Interviewer: The target is thioredoxin domain-containing protein 17-like, from Aculeata.

Target sequence: MVPSMERRYVQGYEKFLEVTNLGSIQEHPDYVLFTGTKLPDTGKSWCSDCVEAEPFIEAGFADAPQDTVLLIVEVGDRAFWKDPNCPFRTDRCTRLKVLPTLVKWRTEKRLEGSILLHNWCL

Starting minibinder: NKKLKLAMDYLKAIDFFEDAMSPETKKAMKQIKELLIEAYKKGIKDIKYKVEKDKDGNNYLVTLKINGKEETFKIPKKLIGMVLRLIEAFKGLN

A model of the two together, with the target as the first chain:
């Protein structure tokens, strides 16, 4: 199996800002996935839609060059996300409405919620 | 129209992922999308396809037949579901 693209993981808004606001172009992601934080007990996100979307997203990147970078951002626990003042919702660069949200970073292209839940298997 | 929305969702998803595909796959995806969109615009109902494994086992050969004209595309194994779902969505439109 040829190694797939690079996946980087950060937790929380502050770490997200650090990774995306650093001046080094080679450290910037090509894509960002915003997802619910994984629960310690299960190792799975509290966000069931986020869990359900994982195979769809994996399939979508299946042909990605090895130098492609996906930043996976665990936004926080459910209470943090549901707060209307959640910084991921209010930040002009993210303006999230739903989880999961997949963004081609520094573009207007994104896939949100139900689009990521389509079944690609026949 | 629910069928049209589904087809548009698949188009949007494929457009999103195209920049993360090899040049050859990106070209094939663009050609498939163009053929299906053109067929829809012209009201063409006769859309057929077949799928065959390539010799190396890592790819499928998808032959798309629209109004009697055939074209064959090489699609990586892991992306076949994406392609076939798109074709099936368009077959149901007209």
């Amino acid at each position: 199996m040829v190694p797939s693209m690079e996946r980087r993981y950060v937790q929380g808004y502050e770490k997200f800002l650090e990774v995306t606001n650093l001046g080094s172009i080679q450290e910037h992601p090509d894509y960002v996935l915003f997802t619910g934080t994984k629960l310690p007990d299960t190792g799975k996100s509290w966000c069931s839609d986020c869990v359900e979307a994982e195979p769809f997203i994996e399939a979508g990147f299946a042909d990605a060059p090895q130098d492609t970078v996906l930043l996976i951002v665990e936004v926080g626990d459910r209470a943090f996300w549901k707060d209307p003042n959640c910084p991921f919702r209010t930040d002009r660069c993210t303006r999230l409405k739903v989880l999961p949200t997949l963004v081609k970073w520094r573009t207007e292209k994104r896939l949100e919620g139900s689009i990521l839940l389509h079944n690609w298997c026949l | 129209n629910k069928k049209l929305k589904l087809a548009m969702d698949y188009l949007k998803a494929i457009d999103f992922f195209e920049d993360a595909m090899s040049p050859e796959t990106k070209k094939a995806m663009k050609q498939i999308k163009e053929l299906l969109i053109e067929a829809y615009k012209k009201g063409i109902k006769d859309i057929k396809y077949k799928v065959e494994k390539d010799k190396d086992g890592n790819n499928y050969l998808v032959t798309l037949k629209i109004n009697g004209k055939e074209e064959t595309f090489k699609i990586p194994k892991k992306l076949i579901g994406m392609v076939l779902r798109l074709i099936e969505a368009f077959k149901g439109l007209n």

Designer: Every structure and binding outcome here comes from computation, and nothing has been measured.

Interviewer: The first round is F17G. What does that phenylalanine touch?

Designer: It sits in the binder's first helix, against target F56, G60, F61, L102 and L111. The replacement is predicted to be strongly deleterious, and no reliable bound arrangement emerges. Glycine probably leaves this hydrophobic pocket empty while also loosening the helix. The starting design remains the running best.

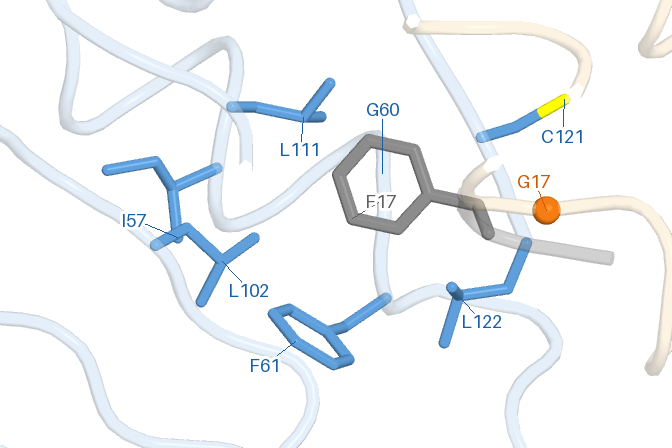
F17G beside target G60, F61, L102 and L111, with the old side chain gray, the new one orange and target residues blue. Throughout, dashed lines are the polar contacts of just the one model drawn; the text goes by what most predictions agree on, which may be fewer bonds.

Interviewer: What about A13F/F17Y?

Designer: A13, a turn before F17, only grazes target F56, L111, I115 and W120. Computed binding goes down. F13 meets target L111 and W120, while Y17 keeps most of the pocket contacts and hydrogen bonds to the target's I57 backbone. The binder's D19 loses its salt bridge to target K109. Added bulk or a buried hydroxyl could be responsible, but the replacements can't be separated.

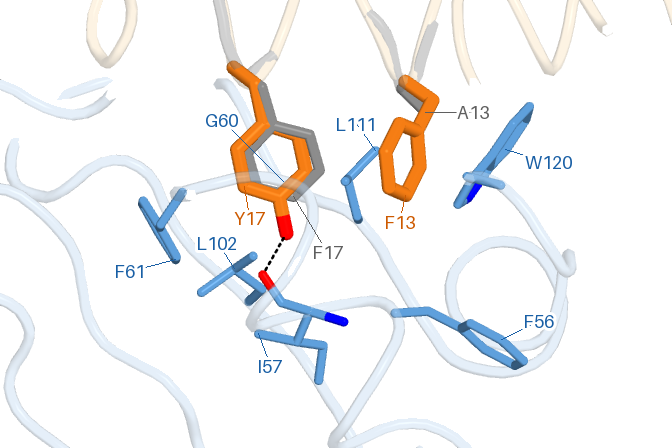
A13F/F17Y near target F56, I57, F61, L111 and W120.

Interviewer: What do two prolines do, in S22P/R85P?

Designer: S22, in a binder loop, hydrogen bonds to target D63. R85, in the third helix, bonds to the backbone of target N119 and C121 and rests on W120. The pair is predicted to be neutral and isn't kept. The prolines still touch D63 and W120, but those hydrogen bonds disappear, along with one from binder T25 to D63. They seem individually dispensable.

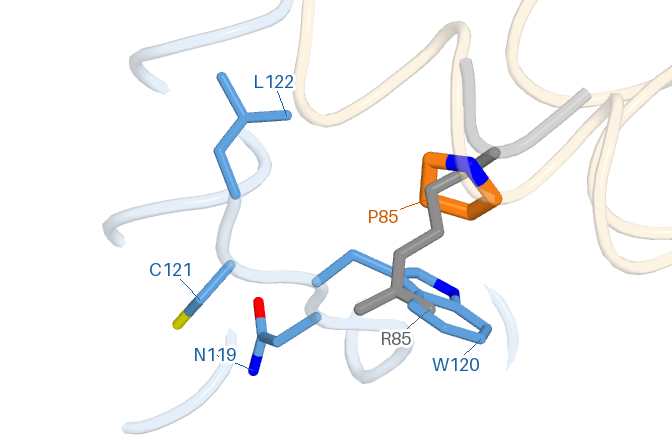
R85P with target N119, W120 and C121.

Interviewer: And A20W/R85G?

Designer: Besides removing that arginine, this changes a loop alanine that nestles against target Y31 and F61 and pairs its backbone with A64. It is expected to reduce affinity. W20 spreads onto target D63, A64 and P65 but loses the backbone bond, and G85 makes no lasting contact. Tryptophan may displace the loop, or glycine may weaken the helix.

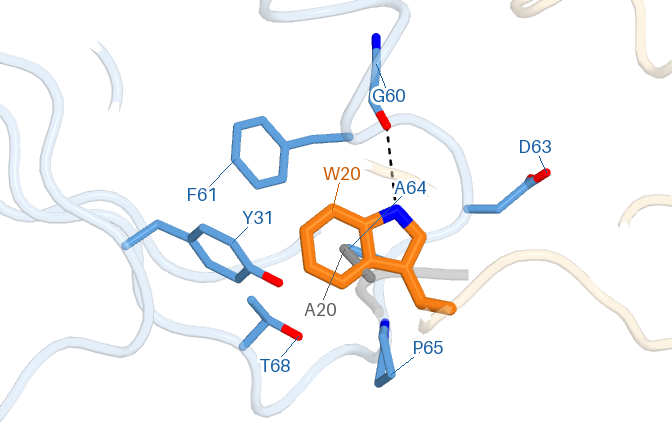
A20W among target Y31, F61, D63, A64 and P65.

Interviewer: How does F17I/S22K fare?

Designer: It replaces the pocket phenylalanine and the serine bonded to target D63, and it is predicted to be deleterious. K22 keeps a backbone hydrogen bond to D63. I17 touches target G60 and F61 but no longer F56, L102 or L111. Isoleucine is hydrophobic yet may be too short to span the pocket, though the lysine could contribute too.

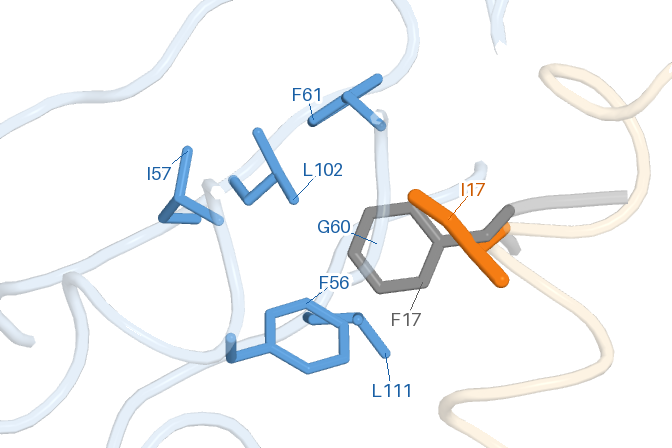
F17I facing target F56, G60, F61, L102 and L111.

Interviewer: Where do the residues in K12A/L79Y sit?

Designer: K12, in the first helix, lies along target L111 and I115, and L79, in the third, touches target D63. Computed binding falls. A12 hardly reaches L111, while Y79 adds target G60, and binder T25 loses its bond to D63. Lysine's hydrocarbon stem may provide useful cover, or tyrosine may crowd its neighbours.

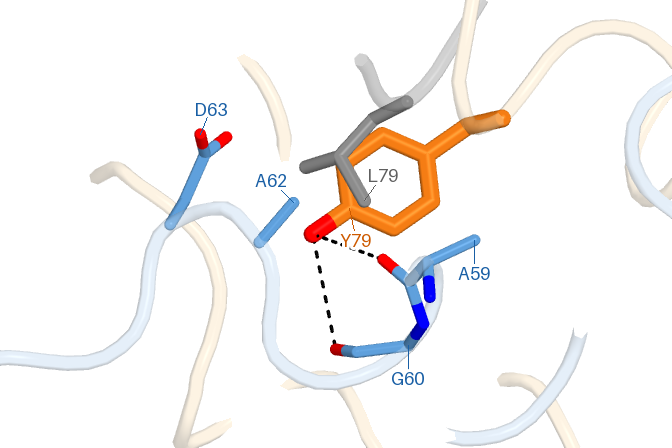
L79Y next to target A59, G60, A62 and D63.

Interviewer: What happens with G81A?

Designer: This third-helix glycine just brushes target W120. The replacement is predicted to be neutral. A81 settles against the tryptophan, and alanine generally suits a helix, but one methyl group apparently adds too little. The starting design is still the running best.

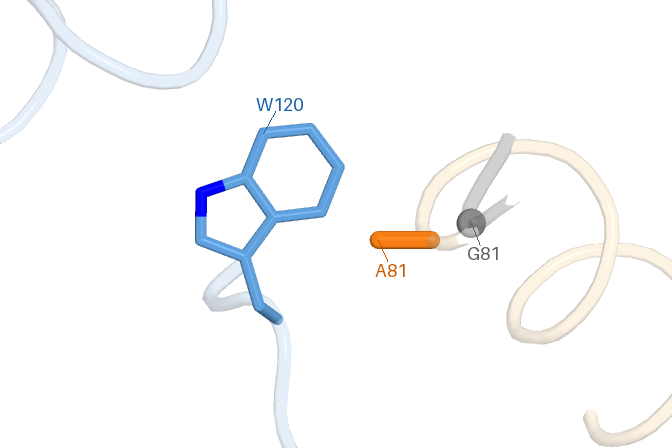
G81A alongside target W120.

Interviewer: And D9W/D15E?

Designer: Both are in the first helix, where D9 hydrogen bonds to target H118 and D15 skims target K109. The pair is expected to reduce affinity. W9 gives up the histidine to lie on target I115, which binder K12 stops touching, and E15 finds no stable partner. Tryptophan may trade a polar bond for packing that merely displaces a neighbour, but its effect isn't isolated.

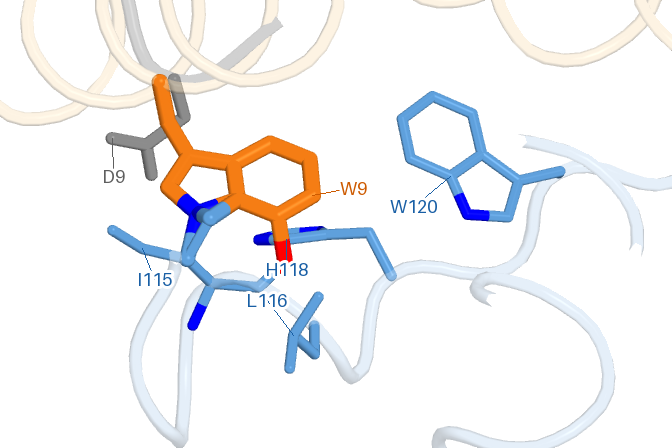
D9W near target I115, L116, H118 and W120.

Interviewer: What does F16T replace?

Designer: A first-helix ring lying across the target's sheet, touching Y31, L102, V103, K104, K109, R110 and L111. Computed binding goes down. T16 retains L111 and gains a hydrogen bond involving backbone with target Y31, but the other contacts vanish. A small polar residue probably can't substitute for a broad ring covering hydrophobic side chains and the stems of charged ones.

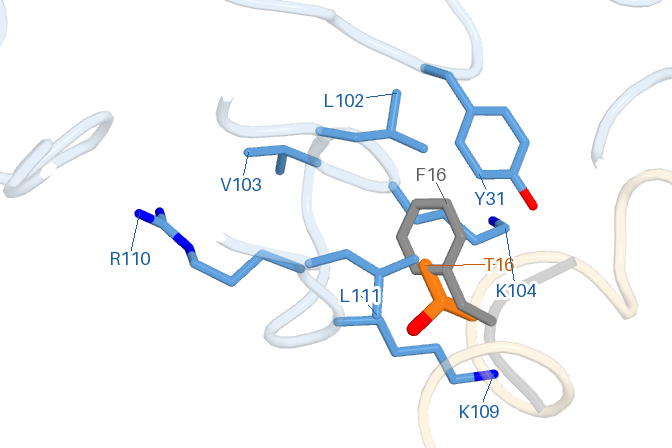
F16T against target Y31, L102, K104, R110 and L111.

Interviewer: What about F17H/K78W?

Designer: F17 fills its pocket, and K78, in the third helix, touches target A62. This is expected to reduce affinity sharply, and the prediction yields no trustworthy complex. Histidine's polar ring plausibly suits the pocket poorly, although the tryptophan may also interfere.

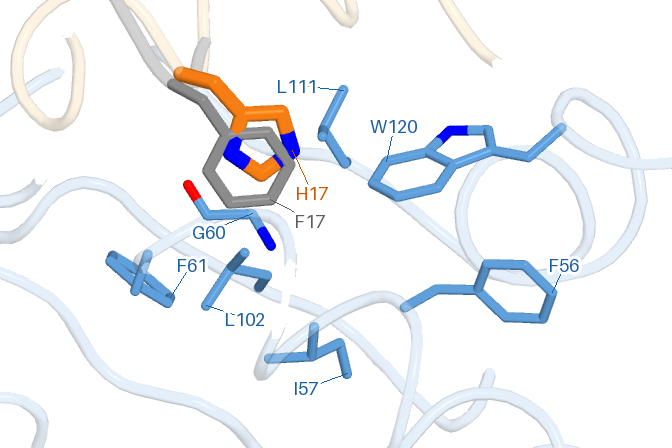
F17H with target F56, G60, F61, L102 and L111.

Interviewer: How does R85N do by itself?

Designer: The arginine reaches the backbone of target N119 and C121, plus the W120 ring. Computed binding is essentially unchanged, so the replacement isn't adopted. Asparagine keeps only the N119 bond. As the proline also suggests, a long, positive side chain seems unnecessary here.

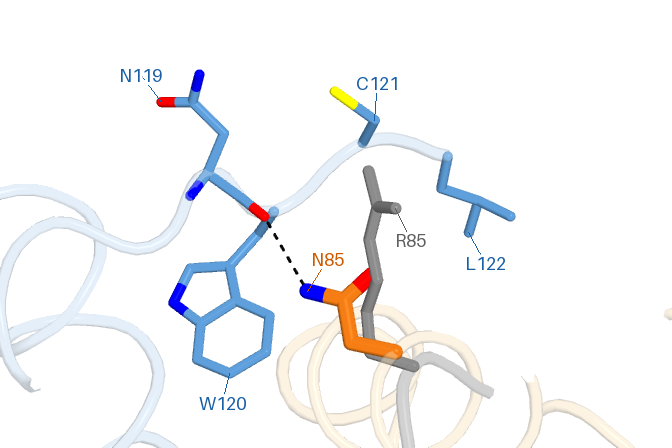
R85N beside target N119, W120 and C121.

Interviewer: And combined, as K78Q/R85N?

Designer: Now the lysine touching target A62 changes too. The pair is predicted to be beneficial and becomes the running best. Q78 still touches A62, while N85 bonds to the target's N119 backbone and rests on W120. Since R85N alone makes no difference, the gain probably comes from K78Q or the combination. Removing positive charge might matter, but the contacts don't explain it.

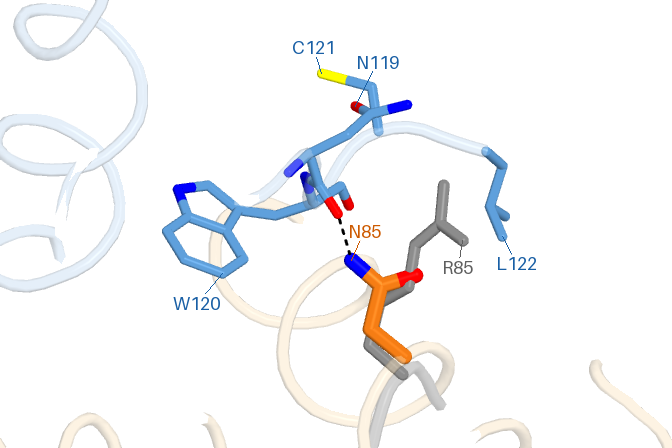
R85N, from the K78Q/R85N pair, by target N119, W120 and C121.

Interviewer: On that new running best, what does A13I do?

Designer: The alanine sits just short of target F56, L111 and I115. The replacement is expected to enhance affinity and is carried forward. I13 packs against those residues and target H118, and binder D15 gains a salt bridge to target K109. Isoleucine likely fills a hydrophobic gap. The earlier phenylalanine may have been too bulky, though it came with F17Y.

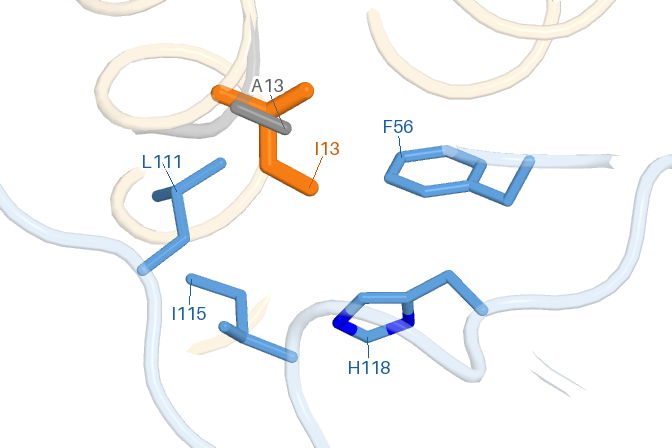
A13I amid target F56, L111, I115 and H118.

Interviewer: Then K12Q/K74R?

Designer: K12 now leans on target L111, while K74, in the binder's third strand, has no regular target contact. The pair is predicted to be neutral and is left behind. Q12 touches target L111 and I115 and bonds to the R110 backbone, and R74 stays out of contact. Considering the earlier alanine, length may matter more than charge at position 12.

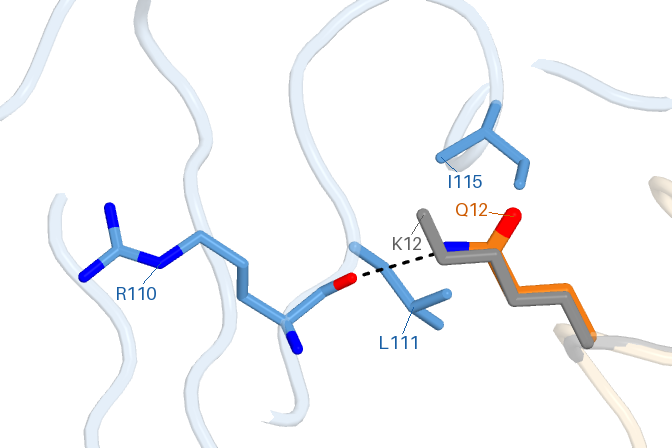
K12Q near target R110, L111 and I115.

Interviewer: What about I14V?

Designer: I14 is in the first helix but doesn't engage the target. Computed binding holds level, so the running best stands. Valine doesn't engage it either. Binder D19 gains a salt bridge to target K109 and binder I13 slips off target L111, with no evident net effect.

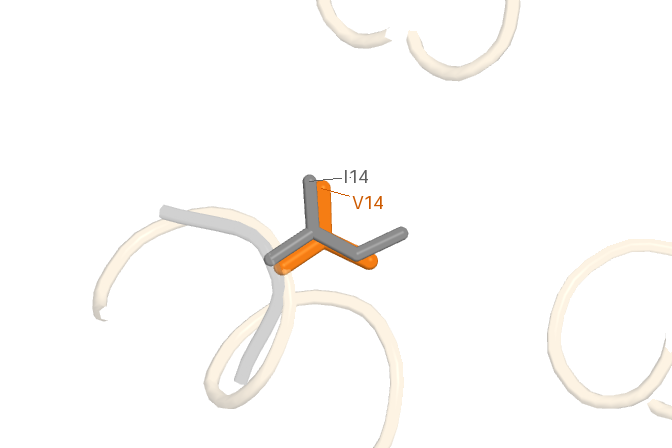
I14V, with no target residue close enough to draw.

Interviewer: And E18I/Y60K?

Designer: Neither binder residue, E18 in the first helix or Y60 in the second strand, touches the target consistently. Computed binding goes up, giving a new running best. The new residues also lack steady contacts, and target K109 switches its salt bridge from binder D15 to D19. An effect on the binder's fold or charge is possible, but the contacts leave the gain unexplained, and neither replacement can be credited alone.

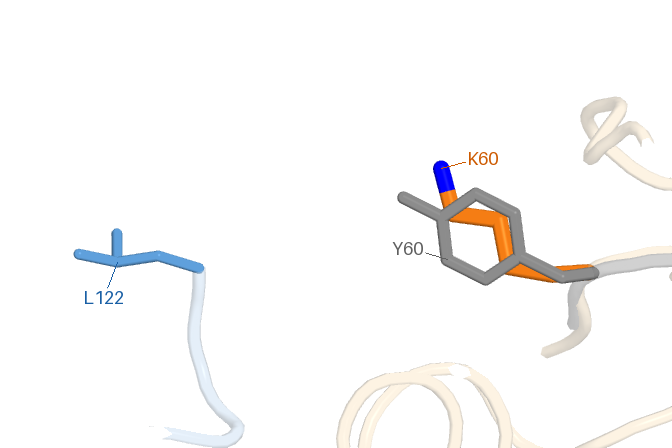
Y60K with target L122.

Interviewer: What does Y10W change?

Designer: It enlarges a first-helix ring that rests on target H118. The replacement is predicted to be neutral and isn't retained. W10 keeps H118 and adds target F56, and binder D9 hydrogen bonds to H118. Binder N85 swaps packing on target W120 for a bond to its backbone. Either ring seems to serve.

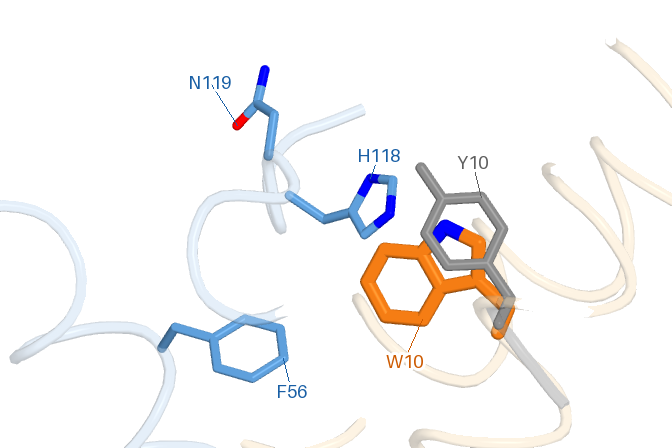
Y10W by target F56, H118 and N119.

Interviewer: And I13K/F17I?

Designer: In the running best, I13 touches target I115, and F17 touches target G60, F61, L102 and L111. The pair is predicted to be strongly deleterious. K13 contacts target F56 and I115 and bonds to the backbone of I115 and H118, while I17 again loses L102 and L111. Those bonds probably can't offset a charge in a hydrophobic patch and an underfilled pocket, though each replacement's share is unknown.

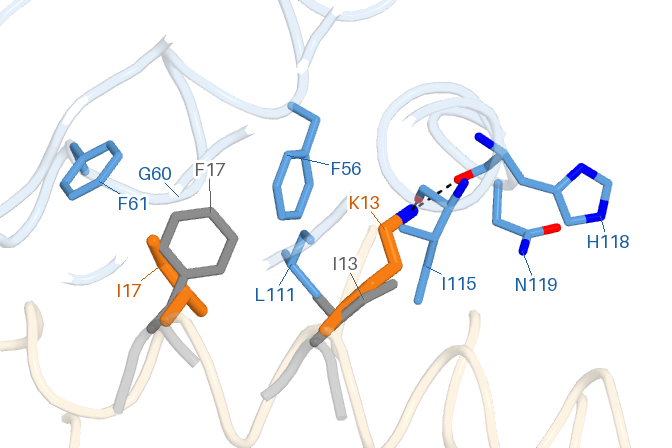
I13K/F17I among target F56, F61, L111, I115 and H118.

Interviewer: Which design is best overall?

Designer: The one carrying A13I/E18I/Y60K/K78Q/R85N. Its computed binding is far better than the starting design's, and its interface is predicted with confidence.

Final sequence: NKKLKLAMDYLKIIDFFIDAMSPETKKAMKQIKELLIEAYKKGIKDIKYKVEKDKDGNNKLVTLKINGKEETFKIPKQLIGMVLNLIEAFKGLN

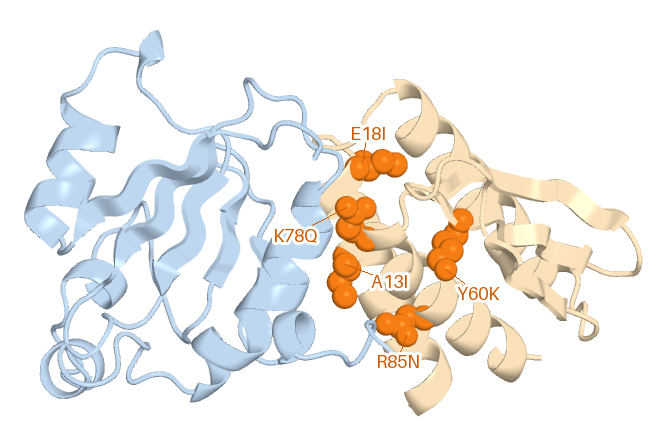
The whole final complex, with the target pale blue, the binder pale orange and side chains that differ from the start as orange spheres.

Interviewer: So what does this target want from a binder?

Designer: The predictions favor a hydrophobic helix face, with phenylalanine at binder position 16 across target Y31, L102 and K104, phenylalanine at 17 against target G60, F61, L102 and L111, and isoleucine at 13 by target I115. Beside these, they accept lysine or glutamine at 12 and tyrosine or tryptophan at 10.

In the following loop, the best design keeps binder D19 paired with target K104 and K109, and a small A20 bonded through its backbone to target A64. Binder S22 and T25 bond to target D63, though those bonds appear less critical. In the third helix, the predictions favor uncharged glutamine at 78 together with asparagine at 85. Away from the interface, they favor I18 and K60 as a pair.

Above all, they argue against shrinking either phenylalanine or making it polar. More tentatively, since these replacements come in pairs, they disfavor lysine at 13, alanine at 12, and large rings at 9, 13, 20, 78 or 79.